The target was a histone acetyltransferase from unclassified Halobacteriales, possibly a single domain of it.

Target sequence: MTDRLPVGGVQPSQPYVDATRLRSALSWFDADDPSYDPIPVIRLGEHDAAAARLDEPLDRPVALDGHTRALLAHLAGAETLRVERAEPDPALELDLDLYAECVGWCREAGVTRISDLVGRVVSPETFEREWIEQCHASPLYTGSEE

Starting minibinder: MKKKKKIKMSPKQLIKIYKRFLEDYNSNPEKNNTKIRYDAHDFFRDAIIEMLGLDNYEELEKLLKE

Predicted structure:
């Protein structure tokens, strides 16, 4: 079920945007017709184990994916994002503990809303070095996000 | 599963997006002192120049005044 949330009401789960992905999205993104797939979000603070990993309470949904298109929607002047709620489901294998750790890293980097990604568009090499390797080094990483 | 329309943004839309990027980028000057932020600016500018078919950023700056 698709919904809409204020752009400033969504917490990113990654502190960077890959420049190659951004360039590709610029080629297909329609600023006047929201044709992008909805942003998958989850209310991480409602899940006790994951919420306990956060230094501060989180009352905003967390974007699980779609940071590039969310950034472009913001830059195109959107006041709201098209979202869909992801539900934790063993069949889907959502790793809420890892997402809580990712949110913590975003907060430490000063990334608490989509607009904070504006200055964090990086080369694929930097994205790999500064983000992917950080995730893979976490004890919480299981390799399921290949 | 998901079907997406392949629509190329107009030059007008690209300029609008770039102006918004600059507005947001410049509104946080204390963050502008890092290599990551300088690189992000350069990547975005160069992408817009390429997509508009411009030869240089002097041409881009001219379009931004409109």
């Amino acid at each position: 079920m698709t919904d809409r949330l204020p752009v400033g009401g969504v917490q990113p789960s990654q502190p960077y945007v890959d420049a190659t992905r951004l360039r590709s999205a610029l080629s297909w993104f329609d600023a006047d017709d929201p044709s992008y797939d909805p942003i998958p979000v989850i209310r991480l603070g409602e899940h006790d184990a994951a919420a306990a990993r956060l230094d501060e309470p989180l009352d905003r949904p967390v974007a699980l994916d779609g940071h590039t298109r969310a950034l472009l929607a913001h830059l195109a002047g959107a006041e709201t994002l098209r979202v869909e709620r992801a539900e934790p489901d063993p069949a889907l294998e959502l790793d809420l503990d890892l997402y809580a750790e990712c949110v913590g890293w975003c907060r430490e980097a000063g990334v608490t809303r989509i607009s904070d990604l504006v200055g964090r568009v990086v080369s694929p090499e930097t994205f790999e070095r500064e983000w992917i390797e950080q995730c893979h080094a976490s004890p919480l990483y299981t390799g399921s996000e290949e | 599963m998901k079907k997406k329309k392949k629509i190329k943004m107009s030059p007008k839309q690209l300029i609008k997006i770039y102006k918004r990027f600059l507005e947001d980028y410049n509104s946080n000057p204390e963050k502008n002192n890092t290599k990551i932020r300088y690189d992000a600016h350069d990547f975005f500018r160069d992408a817009i120049i390429e997509m508009l078919g411009l030869d240089n950023y002097e041409e881009l700056e001219k379009l931004l005044k409109e």

All structures and outcomes here were computed predictions, with no experimental check.

The first design combined K2M, I7V, L14W and F21M and gave a predicted loss. Binder Met21 kept the phenylalanine's contact with target Val118, and Trp14 settled against target Leu26. However, Val7 no longer brushed the target, and binder Met51 lost its hold on target Arg23 and Leu26. Position 2 made no lasting contact either way. No single swap could be blamed, and the starting binder remained the parent sequence.

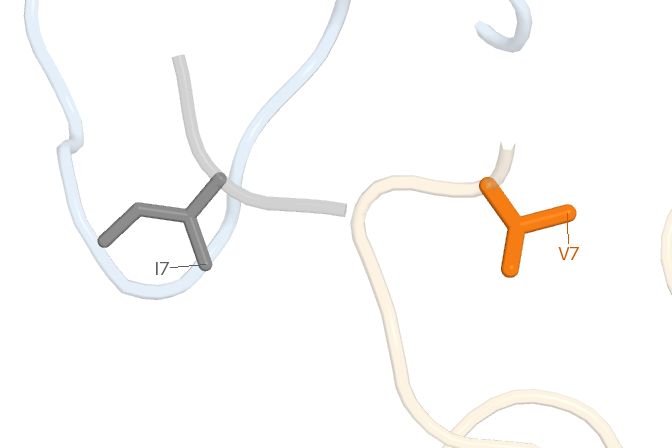
The I7V swap, with the old binder overlaid on the new pose and no target residue near enough to draw (in close-ups, old side chains are gray, new ones orange and target residues blue). Each close-up shows one of several predicted models, with close polar atoms joined by dashes; the discussion ignores those that don't recur across predictions.

Pairing I7Y with M51L made no appreciable predicted difference. Binder Leu51 covered target Arg23 and Leu26 as methionine had and added Ser27, while Tyr7 only grazed Ser27. Binder Arg37 lost contact with target Gly119. Neither swap was kept.

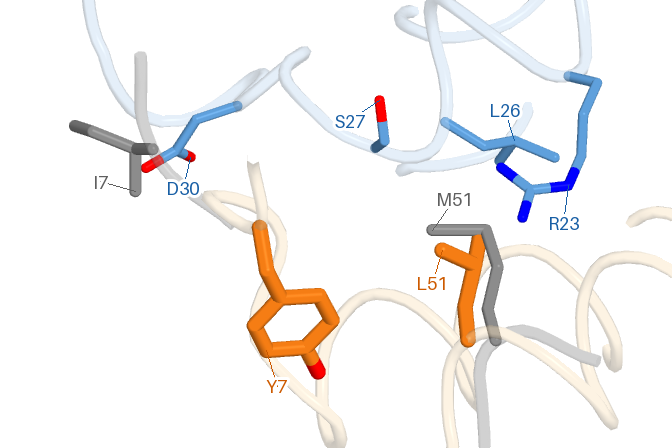
M51L and I7Y beside target Arg23, Leu26, Ser27 and Asp30.

K4R alone produced a predicted gain and entered the parent sequence. Neither lysine nor arginine at this binder loop position touched the target consistently, so direct contacts did not explain the result. Elsewhere, binder Met9 gained target Ala31 and binder Ile48 gained target Leu26, while binder Met51 lost target Arg23.

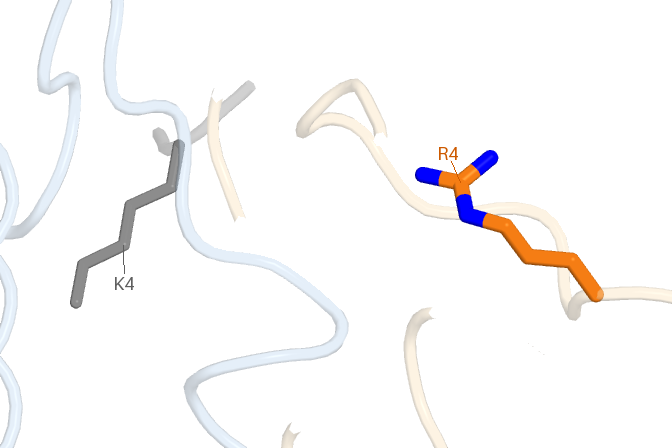
K4R, with the old binder overlaid on the new pose and no target residue close enough to show.

With M9L and F43V, the prediction stayed about level. In the binder's N-terminal loop, Leu9 held target Phe29 and Ala31 but gave up Leu26. On its second helix, the smaller Val43 kept target Ala19 and Ser123 but let go of Val121 and Val122. The full reach of the phenylalanine therefore seemed dispensable. The parent sequence was unchanged.

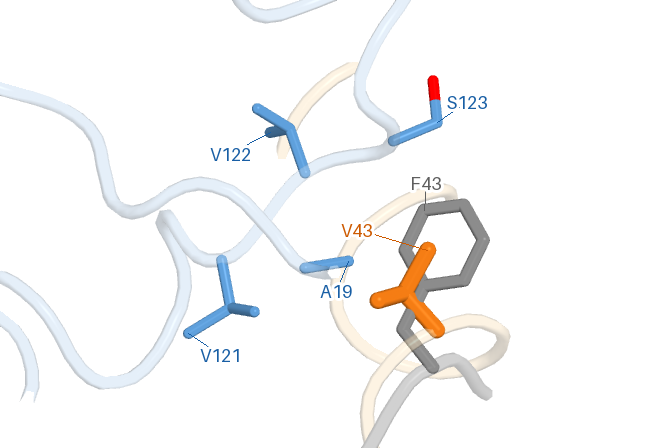
F43V with target Ala19, Val121, Val122 and Ser123.

A predicted loss followed F21L, I36V, F43L and M51F. Binder Leu21 preserved the contacts with target Leu75 and Val118, and Val36 rested on target Val122. Leu43, though, retained only target Ala19, and Phe51 only target Leu26. Binder Asp24 also lost its hydrogen bond to target His74. The thinner interface may have accounted for the loss, and the set was dropped.

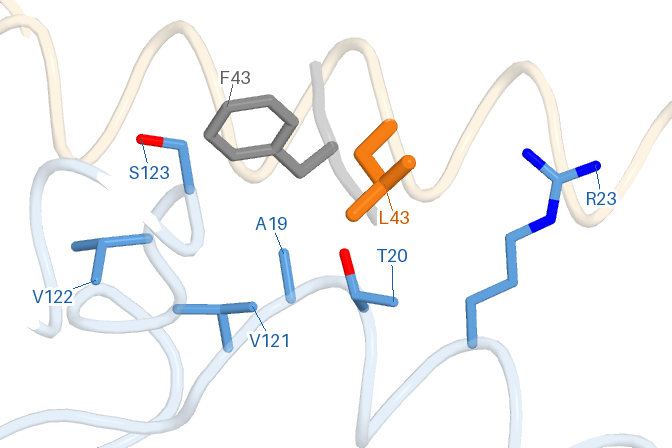
F43L among target Ala19, Thr20, Arg23 and Val121 to Ser123.

A40S together with M51F brought a predicted gain. Ala40, on the binder's second helix, had lain against target Gly119, Arg120 and Val121. Serine kept that fit and added hydrogen bonds to the backbone of target Val118, Arg120 and Val121, as a small hydroxyl can do where a chain's polar groups lie exposed. Binder Phe51 spread over target Arg23, Leu26 and Ser27, and binder Glu30 formed a salt bridge with target Arg120. Both swaps were carried forward, their separate shares unresolved.

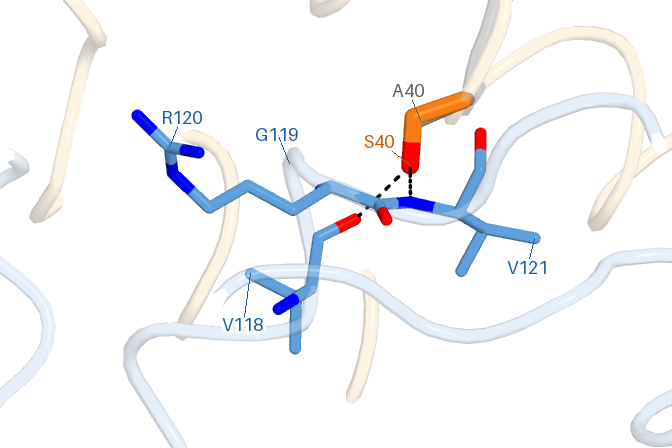
A40S against the target stretch from Val118 to Val121.

The design carrying K5Y, I7A, N28I and S40Q came out as a predicted loss. Binder Gln40 traded the serine's hydrogen bonds for a bond to the backbone of target Gly119 and packed only against Val121, suggesting that it was too long for the site. Ala7 loosened the contact with target Ser27. Tyr5 removed a like-charge approach to target Arg23 but found no partner, and Ile28 merely skimmed target Gly119. None was retained.

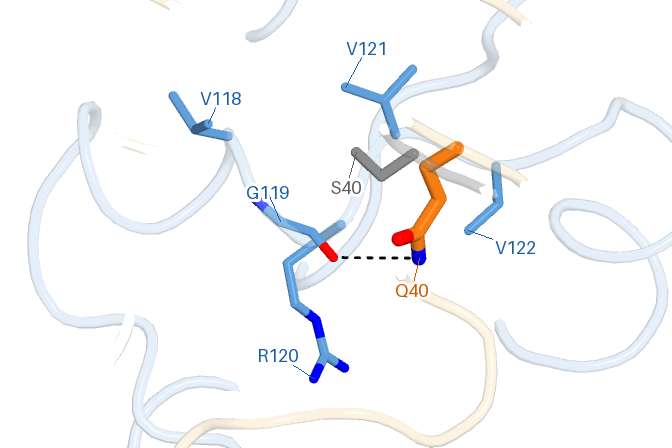
S40Q alongside target Val118 to Val122.

Next came I7T, M9F, F43E and A47L, for a predicted gain. Where isoleucine had leaned on target Ser27, binder Thr7 hydrogen-bonded to the backbone of target Leu26. Phe9 kept target Leu26 and Phe29 and exchanged Ala31 for Leu72 and Ala76, a hydrophobic patch well suited to an aromatic ring. On the binder's second helix, Leu47 packed against target Leu22, Arg23 and Leu26, a surface that alanine had hardly reached. Glu43 held only target Ala19, so the gain plausibly came from the other swaps. All four joined the parent sequence.

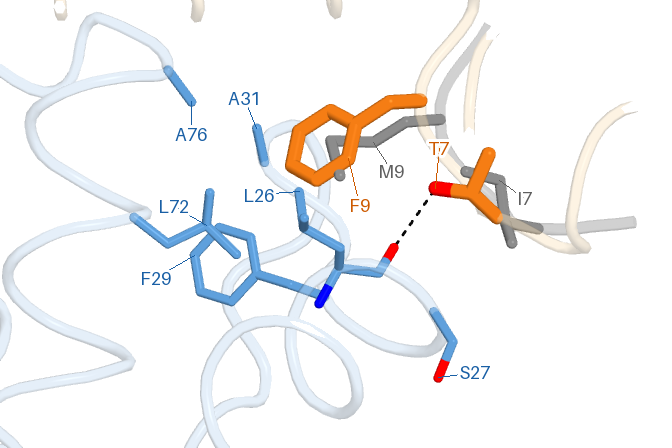
M9F and I7T with target Leu26, Ser27, Phe29, Ala31, Leu72 and Ala76.

N32Q left the prediction essentially unchanged. Asn32, in the loop between the binder's helices, had hydrogen-bonded to the backbone of target Glu108, whereas glutamine only brushed target Ala109 and Arg120. That bond apparently mattered little. The parent sequence kept asparagine.

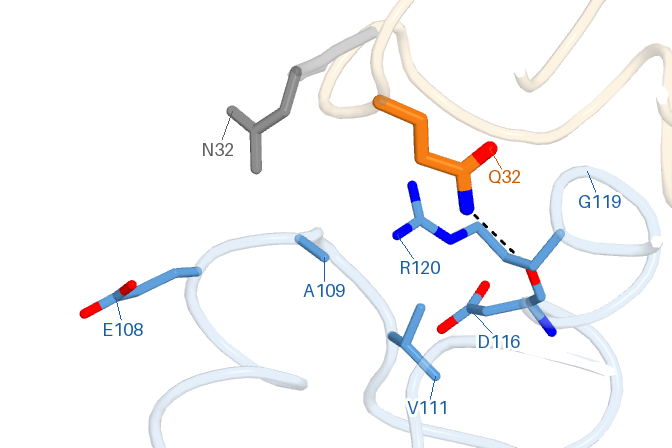
N32Q near target Glu108, Ala109, Val111, Asp116, Gly119 and Arg120.

K5P, Y25L, N28L and D39E together yielded a predicted gain. Binder Asp39 had scarcely touched target Val121. Glutamate, one methylene longer, packed on target Val122 and Thr126 and hydrogen-bonded to Ser123 and Thr126, including the Ser123 backbone. Next door, binder Ser40 gained a backbone-to-backbone bond with target Val121. Binder Leu28 replaced a hydrogen bond to target Asp116 with packing on Asp116 and Val118, and Leu25 kept target Val118 while releasing Gly119. Pro5 removed the positive charge near target Arg23. The Glu39 network was an attractive explanation, though it was not tested alone. This design became the parent sequence.

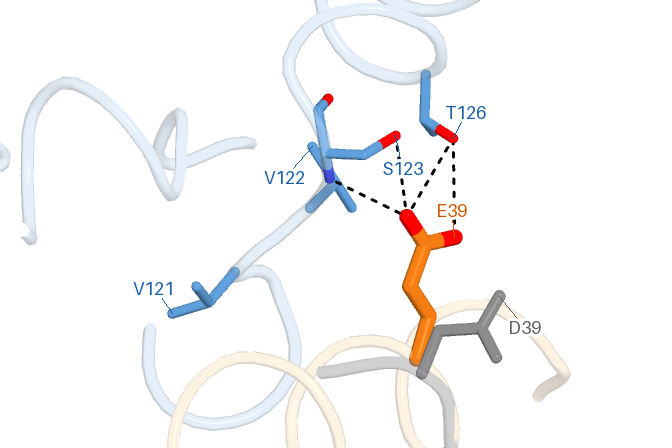
D39E with target Val121, Val122, Ser123 and Thr126.

For N32I plus F51E, the result was a predicted loss. Binder Ile32 firmed up a faint contact with target Gly110. Glu51 still touched target Leu26 but lost Arg23, forming no salt bridge despite the opposite charges. A carboxylate was probably a poor substitute for a ring on this surface. Both swaps were discarded.

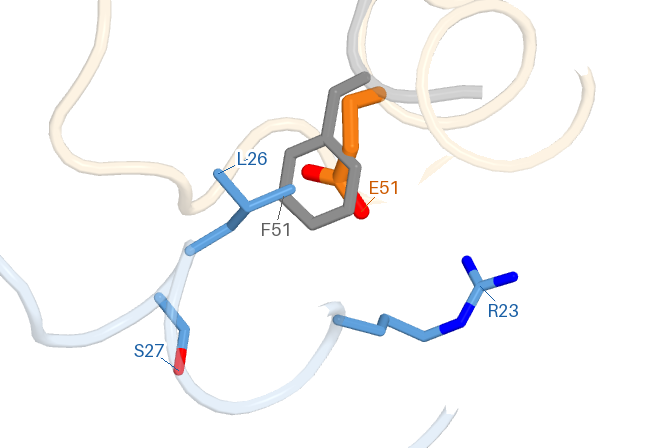
F51E facing target Arg23, Leu26 and Ser27.

On its own, T7L led to a predicted loss. Lacking a hydroxyl, binder Leu7 could not keep the hydrogen bond to the target Leu26 backbone and only grazed Ser27. Binder Phe9 also came off target Phe29. Threonine stayed, its bond perhaps helping to position the loop.

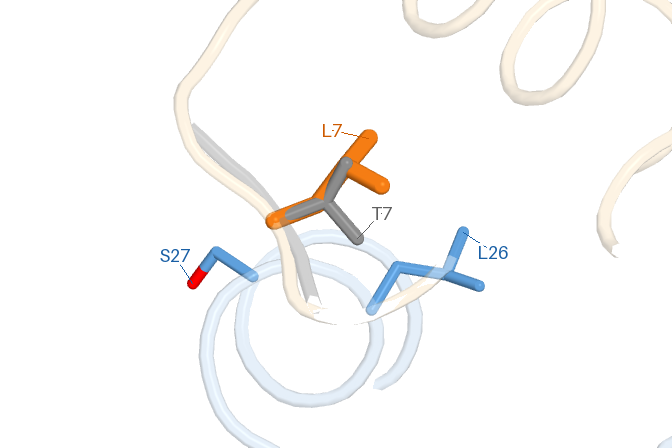
T7L next to target Leu26 and Ser27.

Q13F registered as neither a predicted gain nor a loss. On the binder's first helix, Gln13 had been in marginal contact with target Asp32, and phenylalanine packed on target Ala31 and Ala76 instead. The added hydrophobic contact brought no evident benefit and was not adopted.

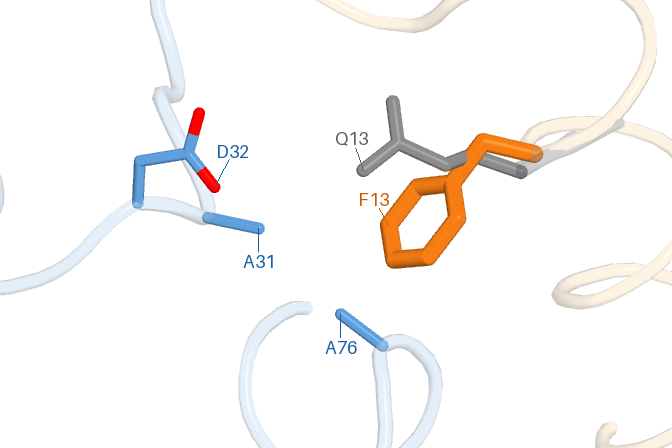
Q13F with target Ala31, Asp32 and Ala76.

Combining F9Y, R37H, S40Q and F51M resulted in a predicted loss. Binder Tyr9 made hydrogen bonds to the backbone of target Phe29 and Ala31 but stopped packing on Phe29. Gln40 lost all the serine's bonds and only skirted the target from Val121 onward, again suggesting a poor fit for a long side chain. Met51 kept target Arg23 and Leu26, and position 37 stayed peripheral. The parent sequence stood.

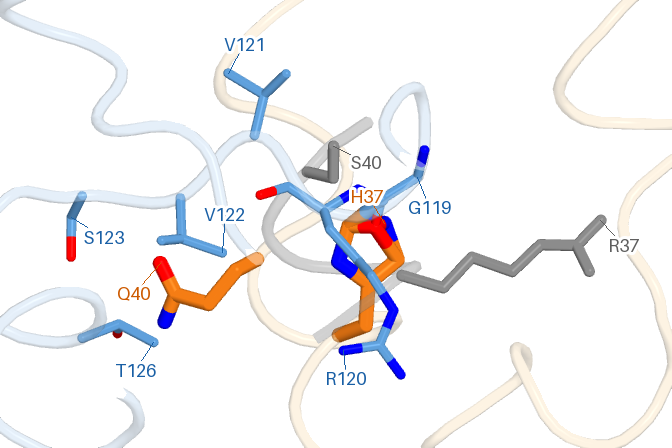
S40Q and R37H by target Gly119 to Ser123 and Thr126, with the old binder overlaid on the new pose.

P5G, F21D, S40Y and F44Y gave a large predicted loss. Binder Asp21 all but abandoned target Leu75 and Val118, nonpolar side chains that offer a charge no compensation. Bulky Tyr40 kept only packing on target Gly119, with none of the serine's hydrogen bonds. Tyr44 preserved the contacts with target Leu22 and Leu75, and Gly5 lost a faint one with target Arg23. Positions 21 and 40 were the likeliest causes, and nothing was carried forward.

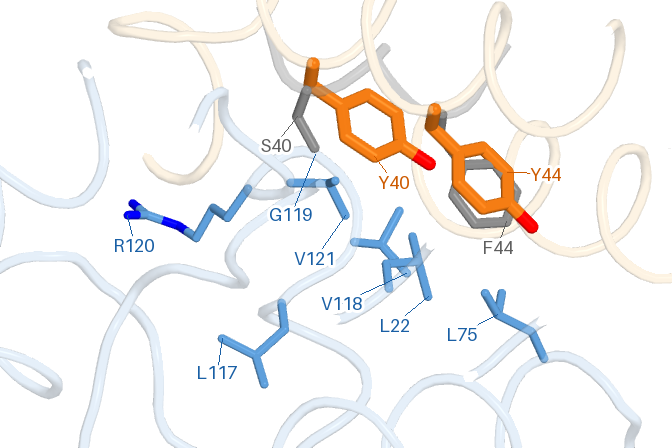
S40Y and F44Y with target Leu22, Leu75 and Leu117 to Val121.

The swaps F9V, I17V, E39D and F51H amounted to a predicted loss. Binder Val9 reached target Phe29 but no longer Leu26 or Leu72, and Asp39 gave up the bonds to target Ser123 and Thr126. Both side chains appeared too short. Val17 still lay on target Leu75 and Ala76, while His51 kept the phenylalanine's contacts, added target Ser27 and bonded to the Arg23 backbone. The design was set aside.

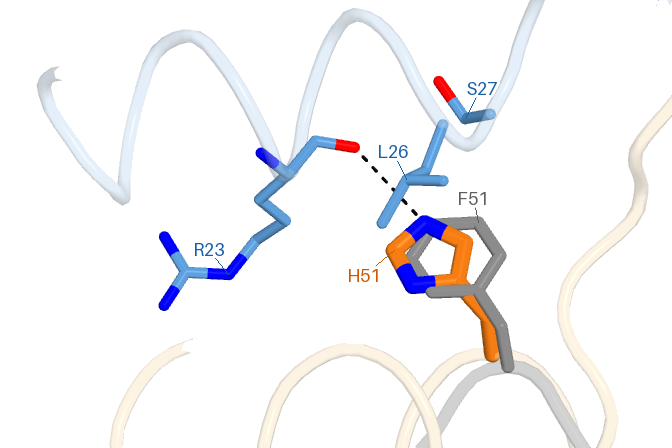
F51H beside target Arg23, Leu26 and Ser27.

A predicted loss came from F51I alone. Binder Phe51 had covered target Arg23 and Leu26, but isoleucine made no stable contact. Hydrophobicity was evidently not enough, and the shorter, beta-branched side chain probably could not reach. Phenylalanine was retained.

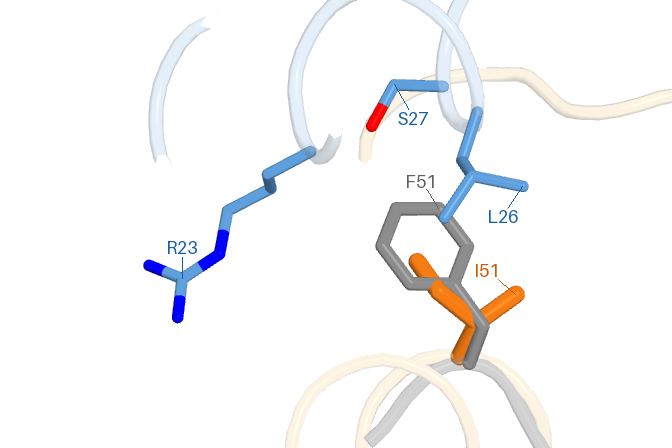
F51I with target Arg23, Leu26 and Ser27.

L22N with R37Q had no clear predicted effect. Binder position 22 stayed off the target, and Gln37 brushed target Gly119 just as arginine had. Neither swap was taken up.

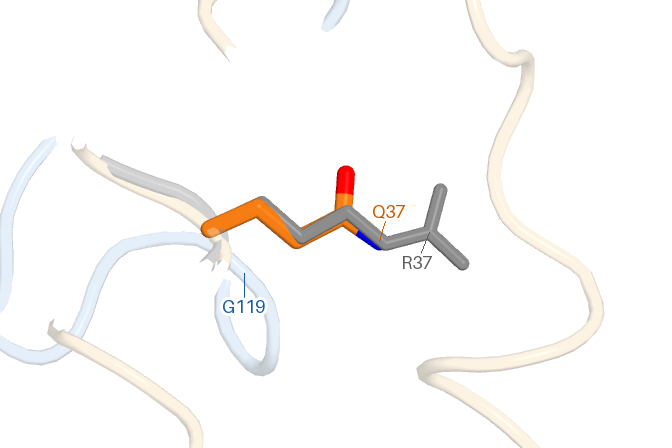
R37Q near target Gly119.

The best design overall was the one that introduced K5P, Y25L, N28L and D39E, on top of K4R, A40S, M51F, I7T, M9F, F43E and A47L. It represented a large predicted gain over the start, with a confidently modelled interface.

Final sequence: MKKRPKTKFSPKQLIKIYKRFLEDLNSLPEKNNTKIRYESHDEFRDLIIEFLGLDNYEELEKLLKE

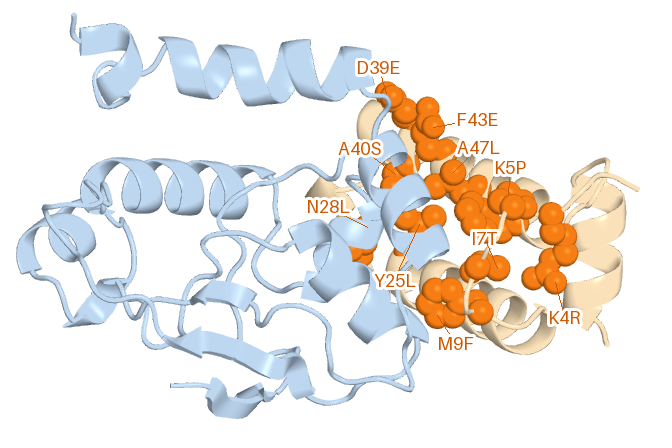
The final complex, with the target pale blue, the binder pale orange and the side chains that differ from the start as orange spheres.

The predictions favored broad hydrophobic coverage of this target. Binder Phe9, Phe44 and Leu47 lay across target Leu22, Leu26, Phe29, Leu72 and Leu75, while binder Ile17, Phe21, Leu25 and Leu28 covered target Leu75, Ala76 and Val118. Position 51 did well with a ring that reached target Arg23 and Leu26, beside the salt bridge from binder Glu50 to Arg23.

The favored polar groups were closely fitted: a small hydroxyl at binder position 40 for the target backbone from Val118 to Val121, a glutamate at 39 long enough for target Ser123 and Thr126, and a threonine at 7 for the target Leu26 backbone. Binder Asp24 also bonded to target His74. Binder positions 13, 22, 32, 37 and 43 appeared more tolerant.

Single swaps argued against leucine at binder position 7 and isoleucine at 51. Less directly, from designs with several swaps, the predictions disfavored long or bulky side chains at 40, acidic ones at 21 or 51, and short ones at 9 or 39.